Designing an antibody Fv against Neisseria CyaY

A binder for this site has to cover exposed aliphatic and aromatic side chains on a β-sheet while accommodating the polar and charged groups around them, which are costly to take out of water. The target is the iron-sulfur cluster assembly protein CyaY from Neisseria meningitidis serogroup C. All structures and outcomes here are computed predictions, untested by experiment.

Target sequence: MMTESEFIRASEALFEHIEDQIDENGWDFDCRFAGNVLTIEAGDGTQIIVNRHTPNQELWIAAKSGGYHFAEQNGKWLATRDSRDFYDVLNEALSAASGEAVEIAEL

Starting Fv: VH: QVQLVQSGAEVKKPGASVKVSCKASGYTFTSYGINWMRQAPGQGLEWMGWISPYNGYTTYADKFQGRVTFTLDTSISTAYMELSRLRSDDTAVYYCARGGDPDFDYVFRYWGQGTLVTVSS VL: DVVMTQSPLSLPVTLGQPASISCRSSQSFVSEILLRWSHWYLQKPGQSPQLLIYLLSNRASGVPDRFSGSGSGTDFTLKISRVEAEDVGVYYCMQSAFGPLTFGQGTKLEIK

Backbone model:
């Protein structure tokens, strides 16, 4: 289990990585980080939210169709309900929102 | 058909511990997280945390960190909440609850009947 | 922690009259998607809480259509178009957009 400081550092690094990958690949998303919320907005206004729950040490991907909660295990973020990989869920959501293949590389 | 049945009322002294059980039926126990709430007499609801029966992942609200423990016995589809070092202000009805939709663990559709824990000096 | 403030705390209503309960969060949801993670529960006398409205405006199974939920910004509202005797109890809002999960303090609805 991570310390709170380790969680904050790991989650901040992840959010920065997501922004960098989007910028480097030129995908049509606008990213904004405020408080514990990374908002990723597609060209048509569709939003994907990555929310940080520091007390729970969870990351949360939220979209119109539903939400997934992730905890860190052995260097990976896995869904707390069913162990789906964070990047698989994120990339599916971003690809659906943009209509093109989006692949954020695992950090 | 979904049912959460909790253990009976308890009377405890300050400094003791209490363990409340929550037996689930009518669904696949490992598919949904179990949340714990409490409600002091005449007061509102307070979330204590949750546990995933799928992989054992557990989150406690900060207020209870260090005093509460959630455990499971998947062989009998039962969740447990243990609260230690009891104080008089821990007197409350304790509830277990489960979500109604796998994608929305934090939407509590099914609730246990509640367990009154009285802590008296 | 996000504080959910309900208004009013006590709501006496004449049968057949409409009722409205508001809930305000201490923190902006930032996004309309996160605002949707707002829910309503009813606790009838002597019973466990029951889900009424989830994800801002969806009625739970078995909840009559006289109940509706809406919201914007930091505020969301539960409306009952015509209060019936079975609606007596304490209404709680809850948010699940930010950890830890938090409930409002409750609104007691009574028939006067």
């Amino acid at each position: 289990m991570m310390t709170e400081s380790e969680f904050i550092r790991a989650s901040e690094a992840l959010f920065e990585h997501i922004e960098d990958q989007i910028d480097e690949n030129g995908w049509d998303f606008d990213c904004r980080f405020a408080g514990n919320v990374l908002t990723i907005e597609a060209g048509d206004g569709t939003q994907i939210i990555v929310n940080r729950h520091t007390p729970n040490q969870e990351l949360w991907i939220a979209a119109k169709s539903g939400g997934y909660h992730f905890a860190e295990q052995n260097g990976k973020w896995l869904a707390t309900r069913d162990s789906r990989d964070f990047y698989d869920v994120l990339n599916e959501a971003l690809s659906a929102a943009s209509g093109e293949a989006v692949e954020i590389a695992e950090l | 058909q979904v049912q959460l049945v909790q253990s009976g009322a308890e009377v405890k002294k300050p400094g003791a511990s209490v363990k409340v059980s929550c037996k689930a039926s009518g669904y696949t126990f490992t598919s949904y997280g179990i949340n714990w709430m409490r409600q002091a007499p005449g007061q509102g609801l307070e979330w204590m945390g949750w546990i995933s029966p799928y992989n054992g992942y557990t989150t406690y609200a900060d207020k209870f960190q260090g005093r509460v423990t959630f455990t499971l016995d998947t062989s009998i589809s039962t969740a447990y909440m243990e609260l230690s070092r009891l104080r008089s202000d821990d007197t409350a009805v304790y509830y277990c609850a489960r979500g109604g939709d796998p994608d929305f663990d934090y939407v509590f559709r099914y609730w246990g009947q509640g367990t009154l824990v009285t802590v008296s000096s | 922690d996000v504080v959910m403030t309900q208004s009013p705390l006590s709501l006496p209503v004449t049968l057949g009259q409409p009722a409205s309960i508001s809930c305000r969060s201490s923190q902006s949801f930032v996004s309309e998607i996160l605002l949707r993670w707002s829910h309503w529960y009813l606790q009838k006398p002597g019973q466990s809480p029951q889900l009424l409205i989830y994800l801002l405006s969806n009625r739970a199974s078995g909840v009559p259509d006289r109940f509706s939920g809406s919201g914007s910004g930091t505020d969301f509202t539960l409306k009952i178009s015509r209060v019936e005797a079975e609606d007596v109890g304490v209404y709680y809002c809850m948010q699940s957009a930010f950890g830890p999960l938090t409930f409002g303090q409750g609104t007691k609805l009574e028939i006067k």

Numbering is sequential along each chain. Binder residues are marked VH or VL, and unmarked residues belong to CyaY. Each design is made from the baseline, the best so far. Initially that is the starting Fv, which has no reliably modelled binding mode.

1. VL F98L, in CDR-L3, leaves computed binding about the same. Neither phenylalanine nor leucine gives a dependable placement on CyaY, so there are no contacts to interpret, and the baseline stays.

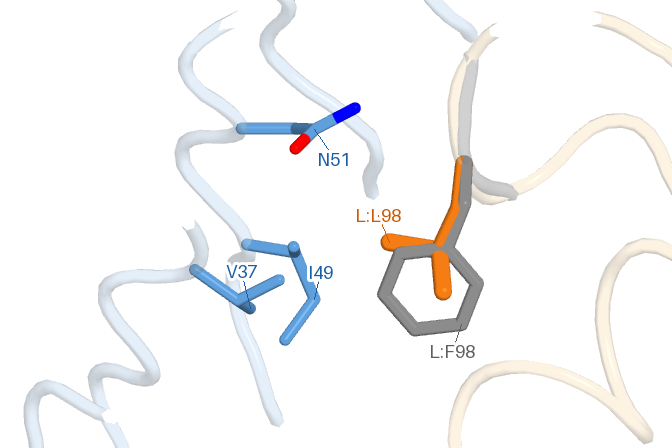
VL F98L near Val37, Ile49 and Asn51, with the old binder laid onto the new pose, the old side chain gray, the new one orange and target residues blue. Dashes in these pictures mark polar contacts in a single prediction; the description keeps to bonds found in a majority of the models.

2. With VL F29D/G99P, computed binding goes up, and both substitutions are kept. A defined complex emerges: the backbone of VL Asp29 in CDR-L1 hydrogen-bonds to Arg32, and VL Pro99 in CDR-L3 rests against His53 and Trp60. Proline may stiffen its loop while offering these rings a nonpolar surface, though its share of the gain is unknown.

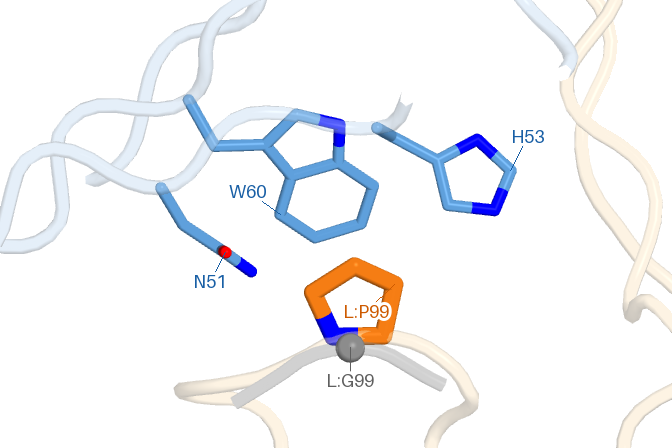
VL G99P near Asn51, His53 and Trp60, with the old binder superposed on the new pose.

3. VH D103V, in CDR-H3, probably sends computed binding down and is not kept. Valine's side chain cannot make the aspartate's hydrogen bond to Tyr68, but the complex becomes too uncertain to establish a cause.

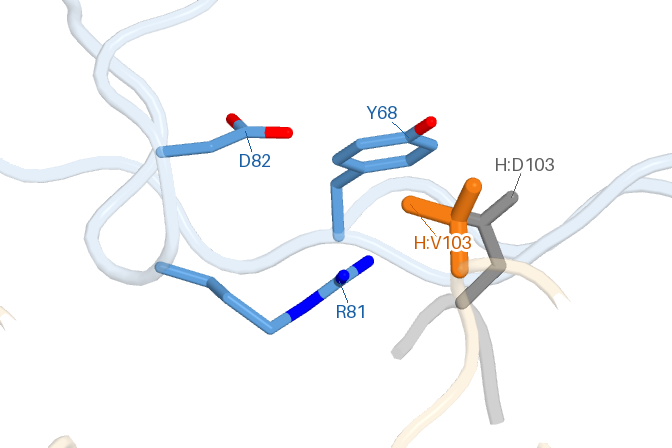
VH D103V beside Tyr68, Arg81 and Asp82.

4. Computed binding goes down with VH W50T and VL I33T/P99W, so the baseline stands. There, VH Trp50 in CDR-H2 meets His69, VL Ile33 in CDR-L1 covers Ile49, Ala62 and Ala63, and VL Pro99 touches His53 and Trp60. The new design has no settled orientation, perhaps because the threonines cover too little or the added tryptophan is too bulky.

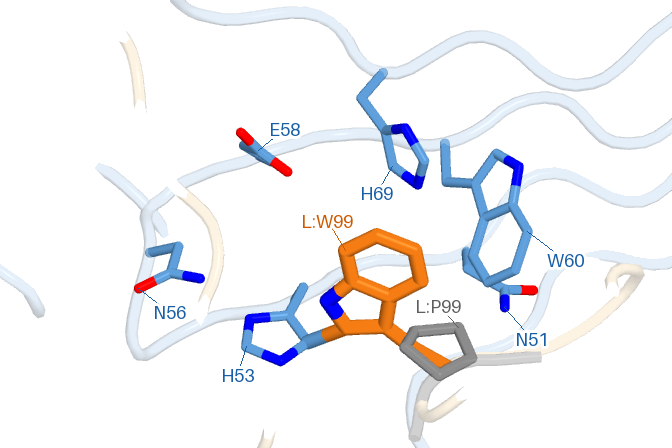
VL P99W among His53, Glu58, Trp60 and His69.

5. VH G33D/D103R with VL V30F takes computed binding up and becomes the baseline. In CDR-H1, VH Asp33 hydrogen-bonds to His69, where glycine had no consistent partner. VH Arg103 exchanges the Tyr68 bond for main-chain pairing with Gly67. In CDR-L1, VL Phe30 extends valine's contact with Ile49 to Val37 and Thr39, as suits a flat ring on a sheet. Any of these could contribute.

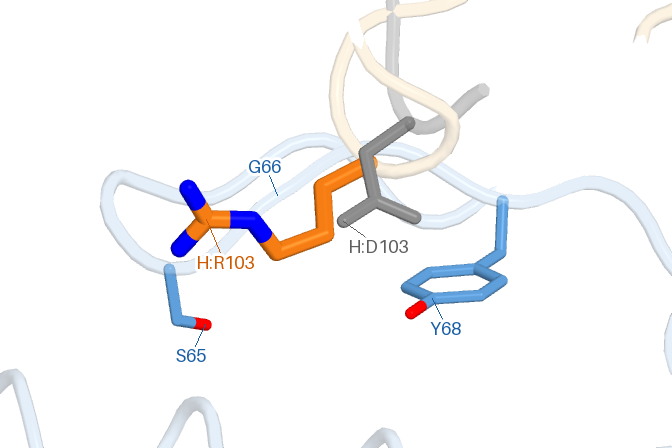
VH D103R beside Ser65, Gly66 and Tyr68.

6. With VH T59Y/D105P, computed binding goes up sharply, and both are carried forward. In CDR-H2, VH Tyr59 gives up threonine's hydrogen bond to Glu58 and lies against His53, Asn56 and His69. In CDR-H3, VH Pro105 loses aspartate's salt bridge to Arg81 but still touches that residue and reaches Trp60. Together, the fitted rings seem worth more than the polar interactions they replace.

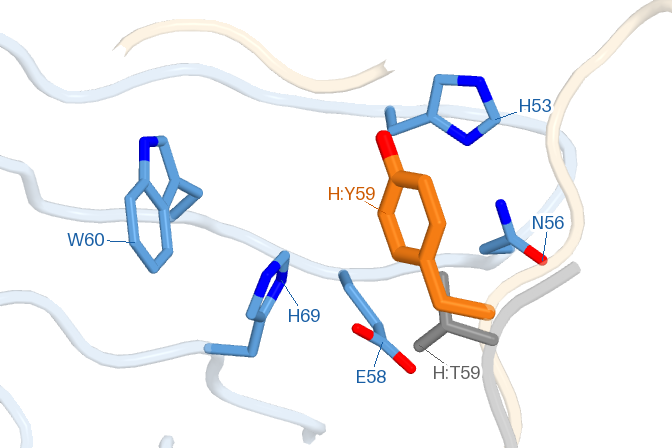
VH T59Y among His53, Asn56, Glu58 and His69.

7. VH Y54N, in CDR-H2, makes little difference to computed binding and is not adopted. Tyrosine lies along Arg81 and Asp82 and hydrogen-bonds to Ser83. Asparagine instead bonds to the Arg81 backbone, apparently an even exchange.

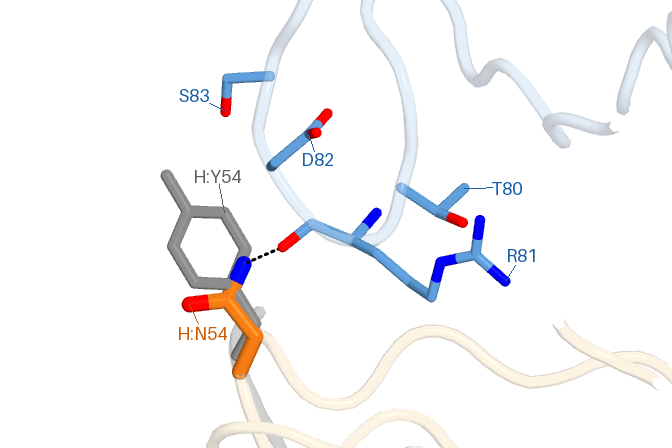
VH Y54N beside Arg81, Asp82 and Ser83.

8. Computed binding goes down steeply with VH Y54N/P105D, and the pair is dropped. VH Asn54 again bonds to the Arg81 backbone, while VH Asp105 regains the Arg81 salt bridge and loses Trp60. Since VH Y54N alone is neutral, replacing proline is the likely cause. The salt bridge may not repay the cost of dehydrating a carboxylate and loosening the loop.

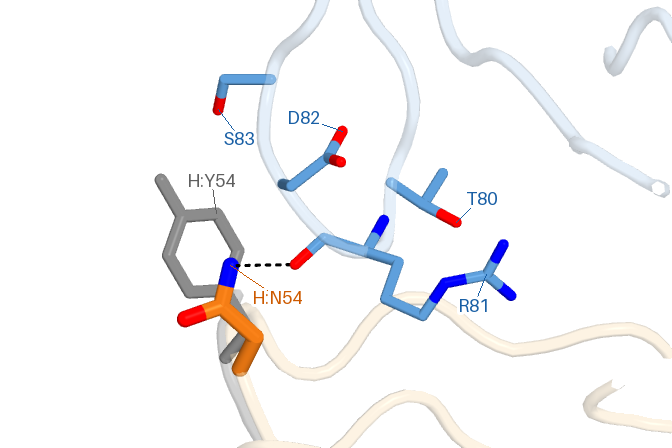
VH Y54N with Thr80, Arg81, Asp82 and Ser83.

9. VH R103E with VL P99S brings computed binding down, leaving the baseline in place. VH Glu103 keeps the Gly67 pairing but loses arginine's hydrogen bond to the Ser65 backbone. VL Ser99 gives up Trp60 and only grazes His53. Either loss could matter.

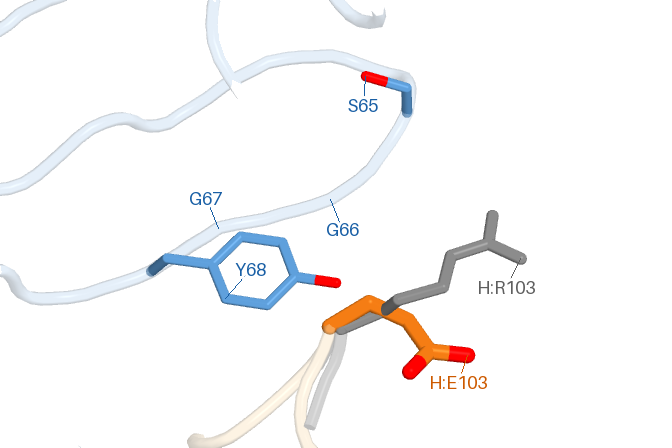
VH R103E beside Ser65, Gly66, Gly67 and Tyr68.

10. VL F98L, on the present baseline, nudges computed binding up slightly and is kept. Leucine retains Val37 and trades Ile49 for Asn51, while VL Phe30 and VL Ile33 pick up contact with Ile49. The smaller side chain may let its neighbours settle, a benefit that could require the defined interface missing in design 1.

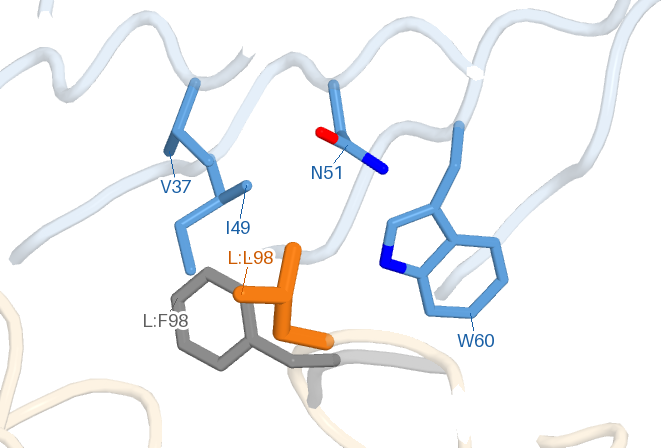
VL F98L among Val37, Ile49, Asn51 and Trp60.

11. With VH Y54R and VL L98W, computed binding goes down, and neither is kept. VH Arg54 hydrogen-bonds to Ser83 but loses tyrosine's contact with Arg81 and Asp82. VL Trp98 reaches only the residues that leucine does, and VL Ile33 comes off Ile49. Lost coverage, crowding or both may be responsible.

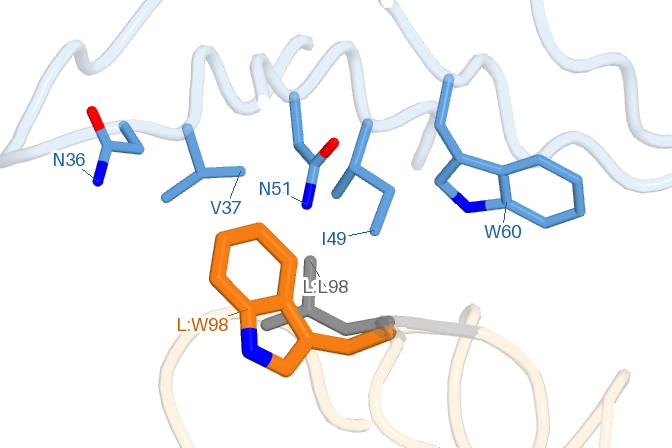
VL L98W among Val37, Ile49, Asn51 and Trp60.

12. Computed binding goes down for VH D33Q/R103T with VL D29W, so the baseline holds. VH Gln33 leaves Arg81 and scarcely reaches His69. VH Thr103 still pairs with Gly67 but lacks the Ser65 bond and Glu92 salt bridge that arginine makes in this baseline. VL Trp29 lies against Arg32 and Ala34 but loses the backbone bond to Arg32. The effects cannot be separated.

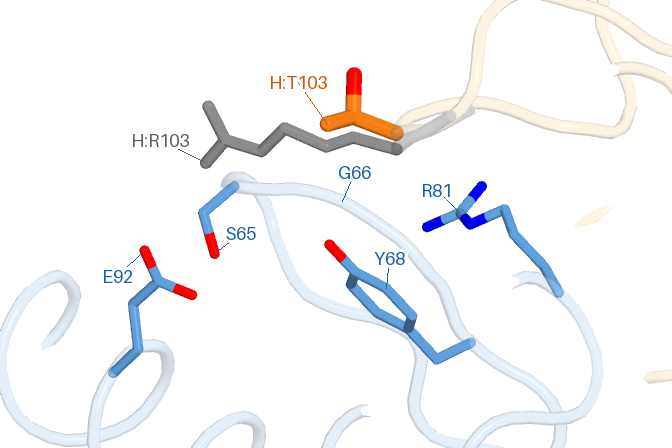
VH R103T near Ser65, Tyr68 and Glu92.

13. VL P99R sends computed binding down and is set aside. Arginine keeps the Trp60 contact and adds hydrogen bonds to Asn51 and His69, so its own contacts do not explain the drop. Proline's compactness or rigidity may matter, and VH contacts around Thr80, Arg81 and Asp82 also rearrange.

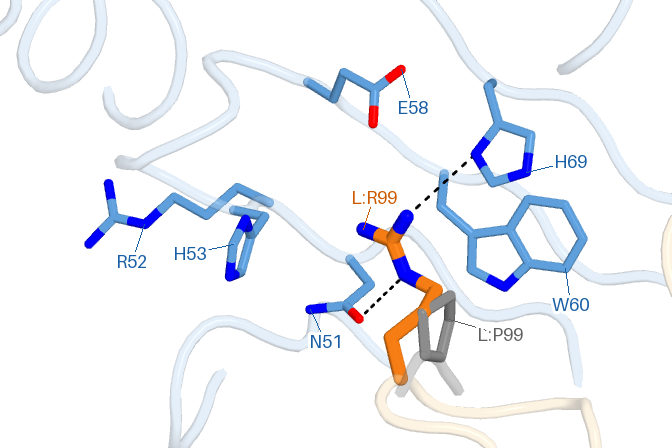
VL P99R among Asn51, His53, Trp60 and His69.

14. With VH G100D/P105D and VL F30W, computed binding goes far down, and the baseline stays. In CDR-H3, VH Asp100 loses glycine's backbone bond to Arg81, and VH Asp105 again swaps Trp60 for a salt bridge. VL Trp30 hydrogen-bonds to Thr39 but leaves Ile49. The result echoes design 8, although all three substitutions may contribute.

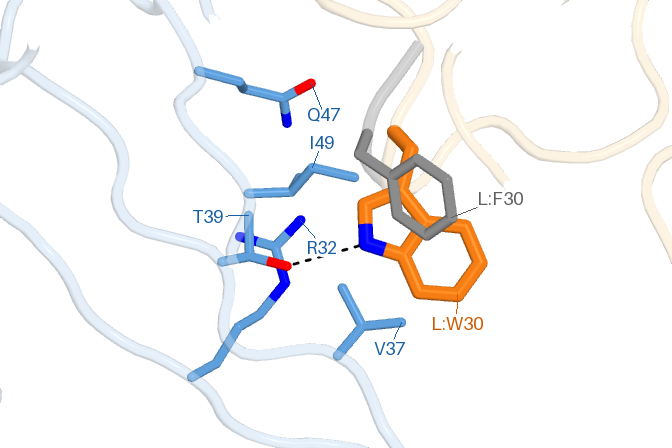
VL F30W near Val37, Thr39 and Ile49.

15. VH W50N/R103Y with VL S96F drives computed binding steeply down and is discarded. VH Asn50 holds none of tryptophan's contacts with Glu58, His69 and Thr80. VH Tyr103 trades Ser65 and Glu92 for contact with Tyr68. In CDR-L3, VL Phe96 merely brushes Trp60, as serine does, so its added bulk covers little.

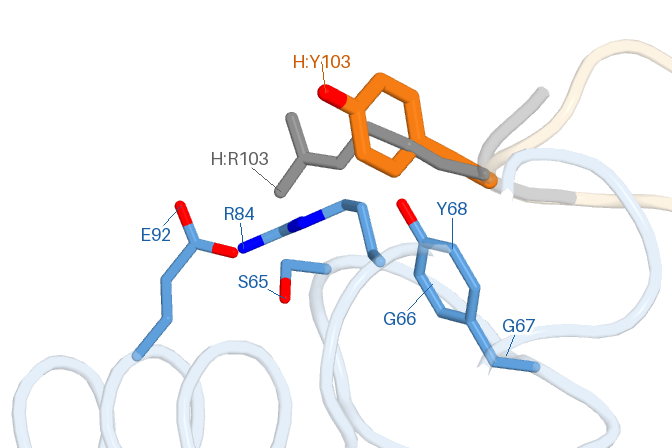
VH R103Y near Ser65, Gly67, Tyr68 and Glu92.

16. Computed binding holds roughly level with VH N55H/R103Y and VL S31Q, and the baseline is retained. VH His55 in CDR-H2 loses a bond to the Thr80 backbone, while VL Gln31 in CDR-L1 stays at the fringe of Gln47. VH Tyr103 again meets Tyr68 and pairs with Gly67. Its apparent tolerance here points to VH W50N or VL S96F as the main cost in design 15.

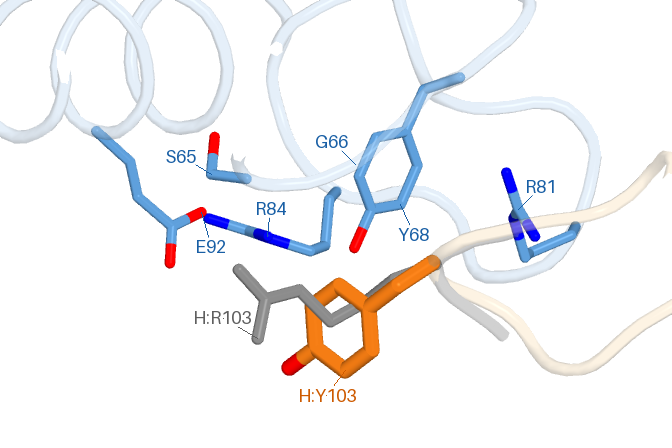
VH R103Y near Ser65, Tyr68, Arg81 and Glu92.

17. For VH Y59T/P105D with VL S96G, computed binding goes down by a large margin, and none is kept. VH Thr59 returns to Glu58 at the expense of His53 and His69, VH Asp105 exchanges Trp60 for the Arg81 salt bridge, and VL Gly96 loses a marginal touch on Trp60. Reversing design 6 plausibly explains much of the fall.

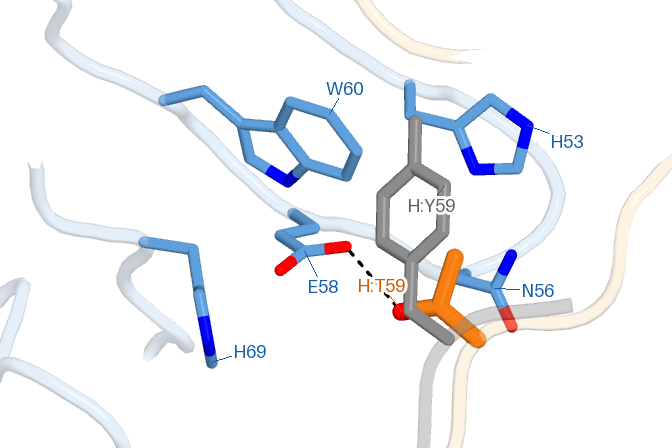
VH Y59T among His53, Asn56, Glu58 and His69.

The best is design 10, carrying VH G33D/T59Y/D103R/D105P and VL F29D/V30F/F98L/G99P. Its interface is confidently modelled, and its computed binding is far above that of the start.

Final Fv: VH: QVQLVQSGAEVKKPGASVKVSCKASGYTFTSYDINWMRQAPGQGLEWMGWISPYNGYTYYADKFQGRVTFTLDTSISTAYMELSRLRSDDTAVYYCARGGDPRFPYVFRYWGQGTLVTVSS VL: DVVMTQSPLSLPVTLGQPASISCRSSQSDFSEILLRWSHWYLQKPGQSPQLLIYLLSNRASGVPDRFSGSGSGTDFTLKISRVEAEDVGVYYCMQSALPPLTFGQGTKLEIK

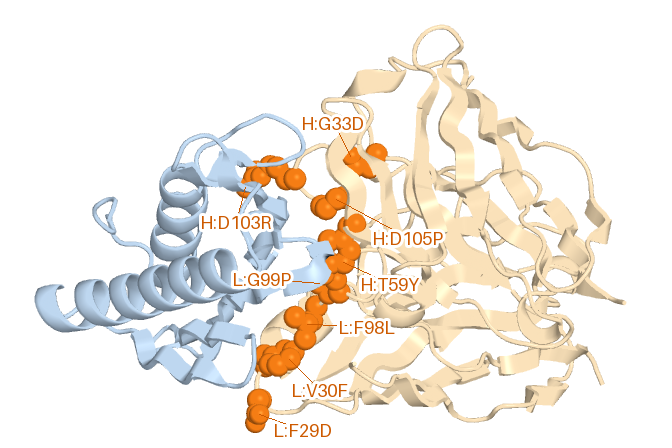
The final complex, with CyaY pale blue, the Fv pale orange and side chains that differ from the start as orange spheres.

The predictions favor a binder that covers the sheet with fitted nonpolar side chains. VL Phe30, VL Ile33 and VL Leu98 share the Val37 and Ile49 patch. Trp60 is met by compact prolines at VH 105 and VL 99, alongside VL Trp37 and VH Tyr106, which are never varied. Aromatic rings at VH 50 and VH 59 cover His69 and its neighbours.

Around this core, the models favor backbone hydrogen bonds to Gln47, Gly67 and Arg81, and allow some latitude: arginine or apparently tyrosine at VH 103, and tyrosine or asparagine at VH 54. They argue against replacing either proline with a charged residue, even for a new salt bridge or hydrogen bond. Less certainly, since these changes come only in combinations, they also disfavor shrinking VH Trp50 or VH Tyr59, and placing tryptophan at VL 30, VL 98 or VL 99.